Nanobody mutants against DgoR

The target was the D-galactonate repressor DgoR from Enterobacteriaceae.

Target sequence: MTLNKTDRIVISLGKQIVSGKYVPGSALPAEAELCEEFETSRNIIREVFRSLMAKRLIEMKRYRGAFVAPRNQWNYLDTEVLQWVLENDYDRVLSAR

Starting nanobody, numbered sequentially along the chain: EVQLLESGGGEVQPGGSLRLSCAASGFTFDKNWVSWYRQAPGKQREWVSVINGDGETTYAESVKGRFTISRDNAKNTLYLQMSSLRAEDTAVYYCARLDPDSDYGPHFSWGQGTLVTVKP

A model of the two together, with the target as the first chain:
């Protein structure tokens, strides 16, 4: 089955966070930039942020937007988070060969 | 240095039970996320279960209701109680420690594995 747009964006940003493109403590792009990048609405981006917050990958800071959470706070009970972490760790090991 | 040593594997009949143990050393066990994975011959390693420092757990759908992960922080030991075993549970079972704070992002350390064989 095809994933909906919210799910696709969650996976894309989640993998970017896990891989370190957005490091802990750094800001994600603003909602307007994400709307442009993913060709989507602000409502979808807000749903994406709620999902990433539920995975504890990001925190919302008042007046400053979404920031990547410390790695020890990530929800490693979430099966998607675990899978992304395993895949990233495996890719690093293969690249070191 | 991180060491993980699995034990408790063996041969069992379908419907049988086994308890796996993983002795851990070289890290702060009670703060770490520890998990079981398994790998059948010719297949990719697959996640089975995970437990965090607070004792919260999650299971793969294929093992829910049959397997129970637990930890004994006083003994630095992770357990997997397996019941209602099936032929598809035959695999090498690995204990894994997840370090969320490694220099290169979250990183898994693995034991050598213990073989579980469910006989037909």
């Amino acid at each position: 089955m095809t994933l909906n747009k919210t799910d696709r964006i969650v996976i894309s940003l989640g993998k970017q966070i896990v891989s370190g493109k957005y490091v802990p403590g750094s800001a994600l792009p603003a909602e307007a930039e994400l709307c442009e990048e993913f060709e989507t609405s602000r409502n979808i981006i807000r749903e994406v942020f709620r999902s990433l917050m539920a995975k504890r990958l990001i925190e919302m800071k008042r007046y400053r937007g979404a920031f990547v959470a410390p790695r020890n706070q990530w929800n490693y009970l979430d099966t998607e988070v675990l899978q992304w972490v395993l895949e990233n760790d495996y890719d690093r090991v293969l690249s070191a060969r | 240095e991180v060491q993980l040593l699995e034990s408790g594997g063996g041969e069992v009949q379908p419907g049988g039970s086994l308890r796996l143990s993983c002795a851990a050393s070289g890290f702060t066990f009670d703060k770490n996320w520890v998990s079981w994975y398994r790998q059948a011959p010719g297949k990719q390693r697959e996640w089975v279960s995970v437990i965090n420092g607070d004792g919260e757990t999650t299971y793969a759908e294929s093992v829910k209701g049959r397997f129970t992960i637990s930890r004994d922080n006083a003994k630095n030991t992770l357990y997997l109680q397996m019941s209602s075993l099936r032929a598809e549970d035959t695999a090498v079972y690995y204990c894994a420690r997840l370090d969320p704070d490694s220099d290169y992002g979250p990183h898994f350390s693995w034991g050598q594995g213990t073989l579980v064989t469910v006989k037909p």

All structures and effects on binding were predicted by computer, not measured.

The first mutant had asparagine in place of Trp33 in CDR1 and lysine in place of Thr58 in CDR2. Trp33 had rested against the target's Tyr76 and Leu77, and Thr58 had hydrogen-bonded to the Leu77 backbone. It ranked better than the starting design and became the incumbent. Asn33 formed a hydrogen bond to the Tyr76 backbone, while Lys58 only grazed Leu77. The new bond may have outweighed the lost contacts, although neither replacement was tested alone.

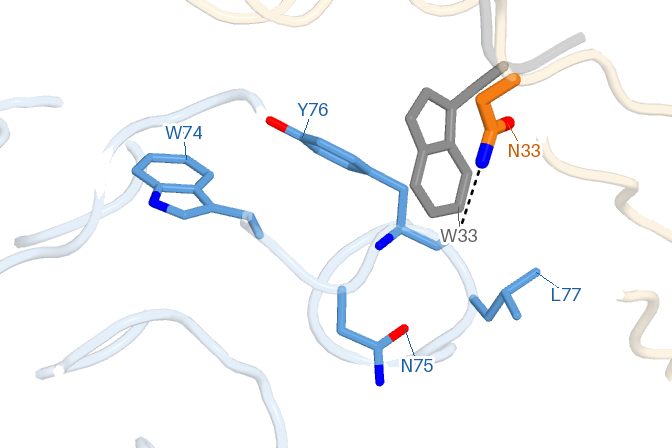
Asparagine (orange) in place of Trp33 (gray), with target residues including Tyr76 and Leu77 in blue. Only one of the repeated predictions is pictured each time, with dashes for its possible hydrogen bonds; the text goes by what most predictions agree on, which may be fewer bonds.

Next came serine in place of Tyr104 and proline in place of Gly105, both in CDR3. Tyr104 had held the target's Arg92 through packing and a backbone hydrogen bond, and Gly105 had brushed Arg71 and Arg92. The pair ranked worse than the incumbent. Pro105 met target Ser19 and the backbones of Ser102 and Ser104 bonded to target Arg71, but the Arg92 contacts at position 104 vanished and the binder's His107 let go of Asp89. The loop apparently gave up more than it gained.

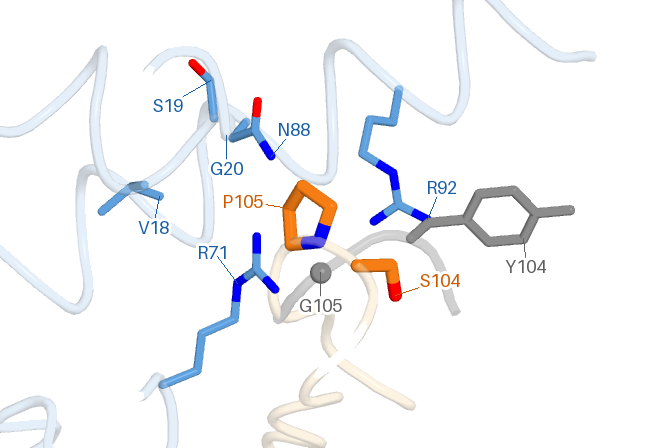
Serine in place of Tyr104 and proline in place of Gly105, with target Ser19, Arg71 and Arg92.

The third mutant carried aspartate in place of Asn33, methionine in place of Glu56 in CDR2 and glutamate in place of Leu98 in CDR3. Asn33 and Leu98 had engaged target Tyr76, and Glu56 had lain against target Leu77. It ranked far worse, and no reliable binding arrangement emerged. Two new carboxylates beside an aromatic ring would be costly to strip of water, which is one possible explanation.

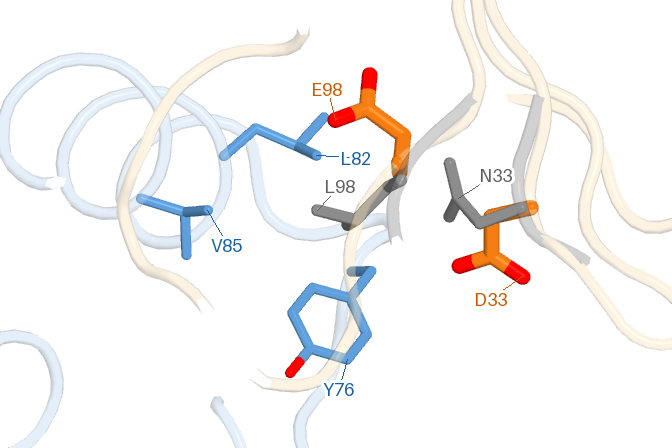
Aspartate in place of Asn33 and glutamate in place of Leu98, overlaid on the incumbent's pose beside target Tyr76, Leu82 and Val85.

Serine in place of Asp30 in CDR1 was then paired with glutamine in place of Glu56. Asp30 had no lasting contact with the target, whereas Glu56 touched its Leu77. The ranking was essentially unchanged, and the incumbent stayed. Ser30 also found no steady partner, and Gln56 kept the Leu77 contact, suggesting that this contact did not depend on a negative charge.

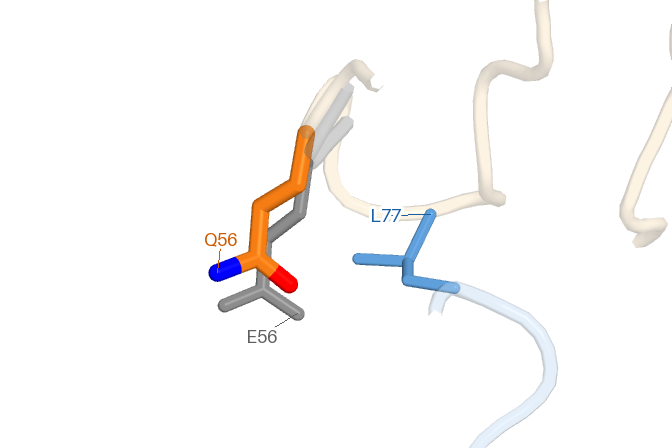
Glutamine in place of Glu56, beside target Leu77.

The fifth mutant combined leucine in place of Val50 in CDR2 with valine in place of Pro100 and proline in place of Gly105 in CDR3. On the target, Val50 had contacted Leu77 and Leu82, Pro100 had contacted Asn72 and Tyr76, and Gly105 had skimmed Arg71 and Arg92. This combination ranked better, and all three replacements were carried forward. Leu50 made only light contact, Val100 lay against Arg71 and Tyr76, and Pro105 reached Ser19. The backbones of binder Ser102 and Tyr104 bonded to Arg71 as Tyr104 left Arg92, and binder Lys58 bonded to the Leu77 backbone. The loop's contacts resembled those of the second mutant, but His107 kept hold of target Asp89, which may partly explain the different outcome.

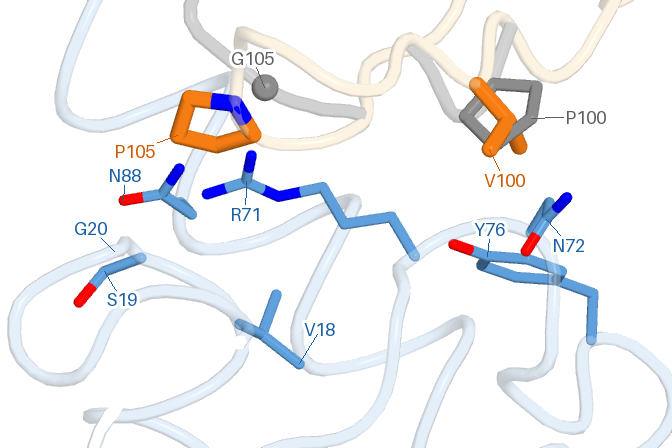
Valine in place of Pro100 and proline in place of Gly105, with target Ser19, Arg71, Asn72 and Tyr76.

Three adjacent CDR3 replacements followed: arginine in place of Tyr104, valine in place of Pro105 and leucine in place of Pro106. The Tyr104 backbone had bonded to target Arg71, Pro105 had touched Ser19, and Pro106 had nestled among Trp74, Tyr76 and Val85. The mutant ranked far worse and could not be placed on the target with confidence. Removing both prolines probably loosened the loop, and the added positive charge near Arg71 may also have hurt.

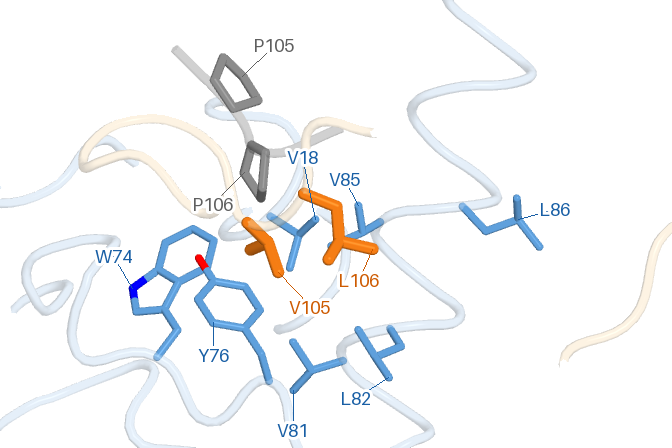
Valine in place of Pro105 and leucine in place of Pro106, overlaid on the incumbent's pose with target Trp74, Tyr76 and Val85.

The seventh mutant had tryptophan in place of Glu56, which bordered target Leu77, and leucine in place of Pro106, which sat against target Trp74, Tyr76 and Val85. It too ranked far worse, with no dependable model of the complex. Leucine at 106 was common to this mutant and the last, hinting that hydrophobicity could not substitute for proline's compact ring, though the bulky tryptophan may have contributed.

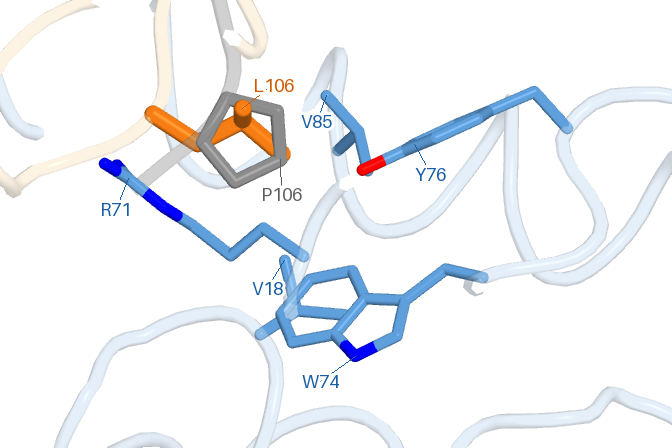
Leucine in place of Pro106, with target Trp74, Tyr76 and Val85.

The eighth brought tyrosine in place of Asn32 in CDR1, glutamine in place of Glu56 and serine in place of Tyr104. Asn32 had lacked a steady partner, Glu56 had touched target Leu77, and Tyr104 had bonded through its backbone to target Arg71. Ranking better, this mutant took over as the incumbent. Tyr32 made no lasting contact, while Gln56 and Ser104 preserved the earlier ones. Elsewhere, His107 gained contact with target Arg92, and framework Trp110 hydrogen-bonded to target Asp89. The contacts at the replaced positions did not explain the gain, so the benefit may have been indirect.

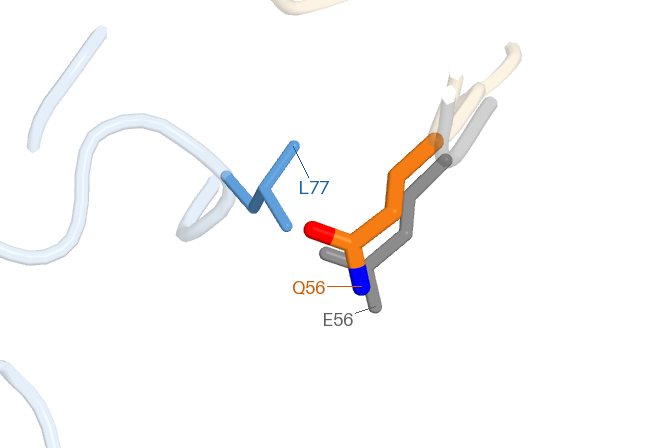
Glutamine in place of Glu56, next to target Leu77.

Asparagine in place of Gln56 was then tried with tyrosine in place of Leu98 and alanine in place of His107. Their target partners had been Leu77 for Gln56, Tyr76 for Leu98, and Asp89 and Arg92 for His107. The result ranked far worse, and its position on the target was uncertain. Tyrosine may have crowded Tyr76, and alanine was probably too short to supply the histidine's contacts.

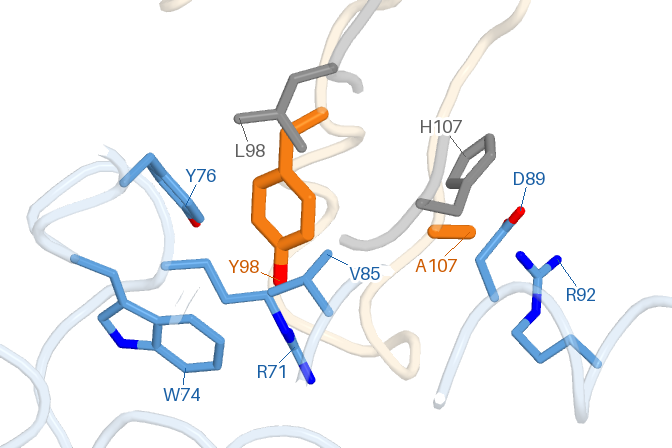
Tyrosine in place of Leu98 and alanine in place of His107, with target Tyr76, Asp89 and Arg92.

The tenth mutant put lysine in place of Leu98, arginine in place of Pro106 and tryptophan in place of Phe108. Together these CDR3 residues had covered the target's Trp74, Tyr76, Val85 and Leu86. It ranked far worse and yielded no trustworthy complex. Two long, charged side chains were likely a poor match for this largely nonpolar surface, and the larger ring at 108 could have added strain.

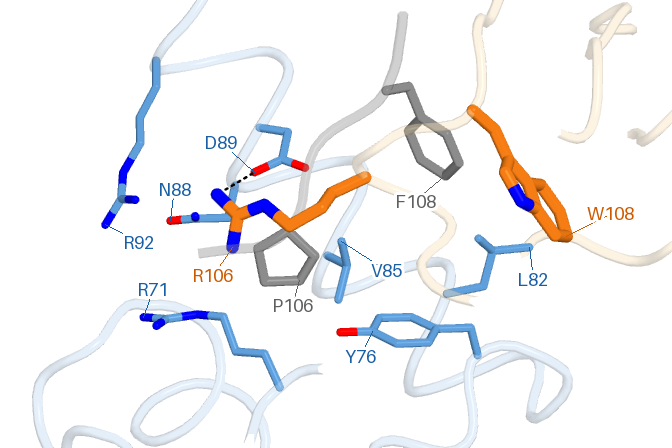
Arginine in place of Pro106 and tryptophan in place of Phe108, with target Tyr76, Val85 and Asp89.

Another CDR3 mutant had arginine in place of Asp101, threonine in place of Ser102 and asparagine in place of Pro106. Asp101 had grazed target Arg71, the Ser102 backbone had bonded to it, and Pro106 had contacted Trp74, Tyr76 and Val85. Again the design ranked far worse, without a credible binding geometry. A polar amide plausibly suited the proline's site poorly, and Arg101 may have repelled target Arg71.

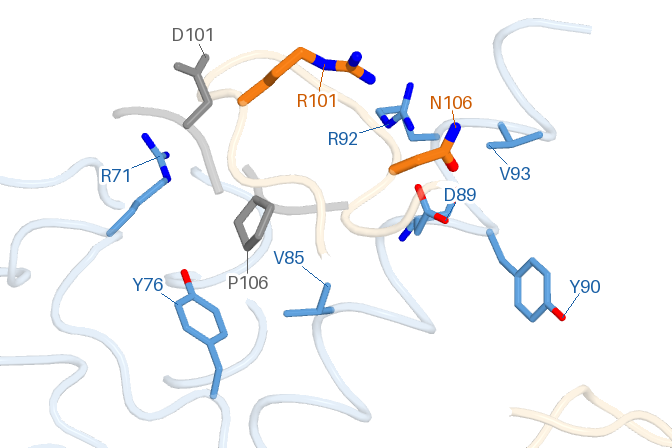
Arginine in place of Asp101 and asparagine in place of Pro106, overlaid on the incumbent's pose with target Arg71, Tyr76, Val85 and Asp89.

The twelfth mutant had valine in place of Leu50, restoring the original residue, and leucine in place of Pro105. In the incumbent, Leu50 lay against target Leu77 and Leu82, and Pro105 against Ser19. This pair ranked far worse. Both new residues kept those partners, but the binder's His107 lost Asp89 and Arg92. Since valine had served in earlier incumbents, the likelier cause was the loss of proline's backbone restraint, which may have helped position His107.

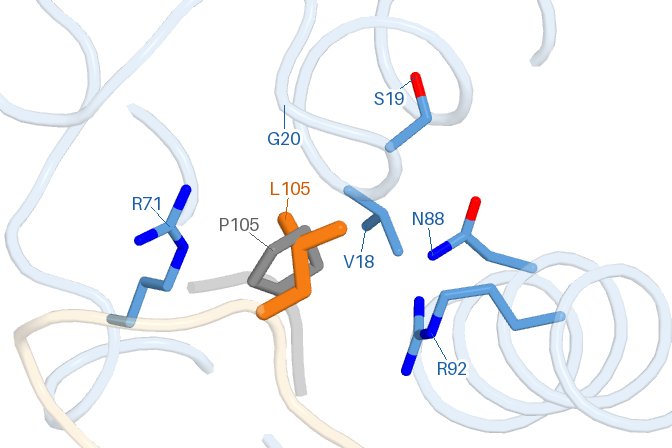
Leucine in place of Pro105, with target Ser19, Arg71 and Arg92.

Tyrosine in place of Asn33 came next, along with asparagine in place of Gln56. By now Asn33 only brushed target Tyr76, while Gln56 rested on Leu77. The mutant ranked worse. Tyr33 packed against both target residues, but the shorter Asn56 scarcely reached Leu77. His107 lost target Arg92 and Trp110 lost its bond to target Asp89, although the Phe108 backbone gained one. The added aromatic packing seemingly did not repay those losses.

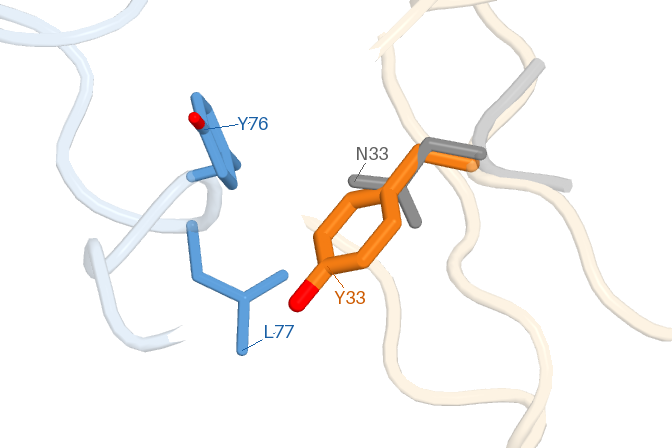
Tyrosine in place of Asn33, beside target Tyr76 and Leu77.

The fourteenth mutant carried leucine in place of Val100, tyrosine in place of Asp101 and tryptophan in place of His107. On the target, Val100 had met Arg71 and Tyr76, Asp101 had skimmed Arg71, and His107 had met Asp89 and Arg92. It ranked far worse. Leu100 retained only Tyr76, Tyr101 reached Asn72, and Trp107 lay against Arg71 and Val85 with a backbone bond to Asp89. Meanwhile binder Ser104, Pro105 and Pro106 lost Arg71, Ser19 and Trp74, respectively. The larger side chains appeared to have pushed the loop out of its seat.

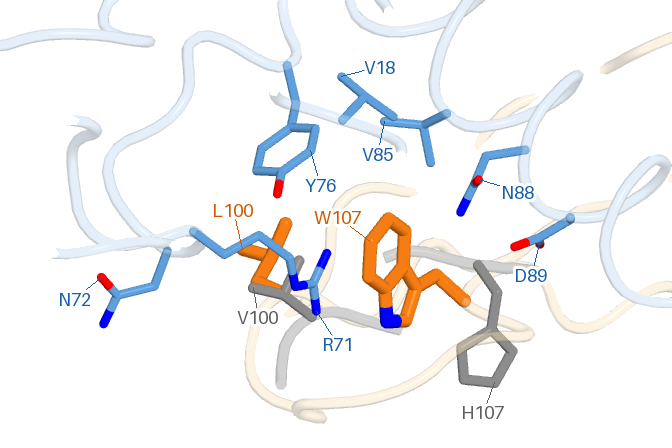
Leucine in place of Val100 and tryptophan in place of His107, with target Arg71, Tyr76, Val85 and Asp89.

Asparagine in place of Asp103 in CDR3 was combined with leucine in place of Pro105. Asp103 had only glancing contact with target Arg71, and Pro105 touched Ser19. This mutant also ranked far worse. The new side chains made the same contacts, but the backbone bonds from Ser102 and Ser104 to target Arg71 disappeared, and His107 lost Arg92. Both mutants with Leu105 had thus shed contacts elsewhere in CDR3, supporting a role for proline in shaping the loop.

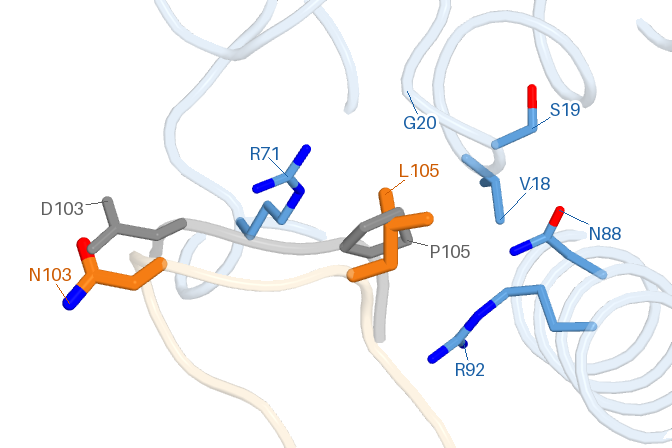
Asparagine in place of Asp103 and leucine in place of Pro105, with target Ser19, Arg71 and Arg92.

The sixteenth mutant had phenylalanine in place of Leu50, serine in place of Asp103 and arginine in place of Pro105. Leu50 had contacted target Leu77 and Leu82, Asp103 had grazed Arg71, and Pro105 had rested on Ser19. It ranked far worse, and the prediction settled on no clear complex. Arginine probably relaxed the loop while adding charge near the target's arginines, and phenylalanine may have been too large.

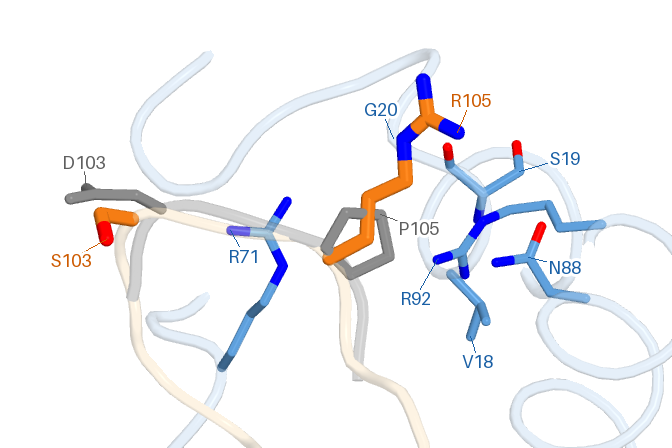
Serine in place of Asp103 and arginine in place of Pro105, with target Ser19, Arg71 and Arg92.

The best design overall was the eighth mutant, which ranked far better than the start and had a confidently predicted interface. It differed from the starting nanobody by Tyr32, Asn33, Leu50, Gln56, Lys58, Val100, Ser104 and Pro105.

Final sequence: EVQLLESGGGEVQPGGSLRLSCAASGFTFDKYNVSWYRQAPGKQREWVSLINGDGQTKYAESVKGRFTISRDNAKNTLYLQMSSLRAEDTAVYYCARLDVDSDSPPHFSWGQGTLVTVKP

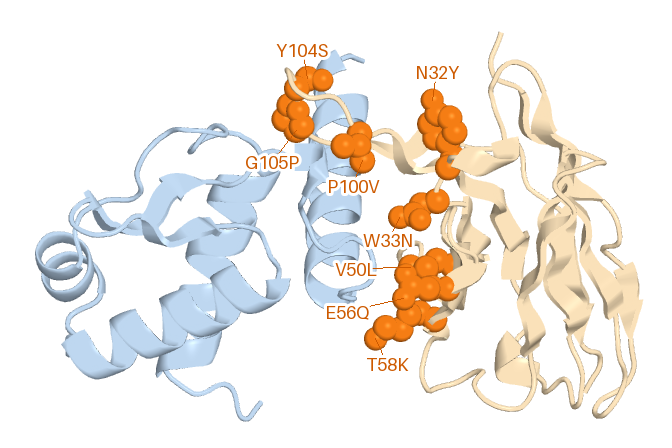
The final complex, with the target pale blue, the binder pale orange and the side chains that differ from the start as orange spheres.

The predictions favored a binder that covered the target's Trp74, Tyr76, Leu77, Leu82, Val85 and Leu86 with closely fitting, mostly nonpolar side chains. Leu98, Val100, Pro106 and Phe108 supplied these from CDR3, helped by Leu50 and framework Tyr37 and Trp110, while Trp47 met target Thr79. Long polar residues at binder positions 56 and 58 flanked Leu77, and designs with asparagine at 33 outranked their counterparts with aromatic rings there.

Along the target's polar edge, the predictions favored a CDR3 with prolines at 105 and 106, backbone bonds from 102 and 104 to Arg71, and histidine at 107 against Asp89 and Arg92. Serine sufficed at 104. They disfavored replacing either proline, putting charge at 98, and adding bulk at 98 or jointly at 100, 101 and 107. Because every mutant combined replacements, these preferences remained inferences about predicted binding.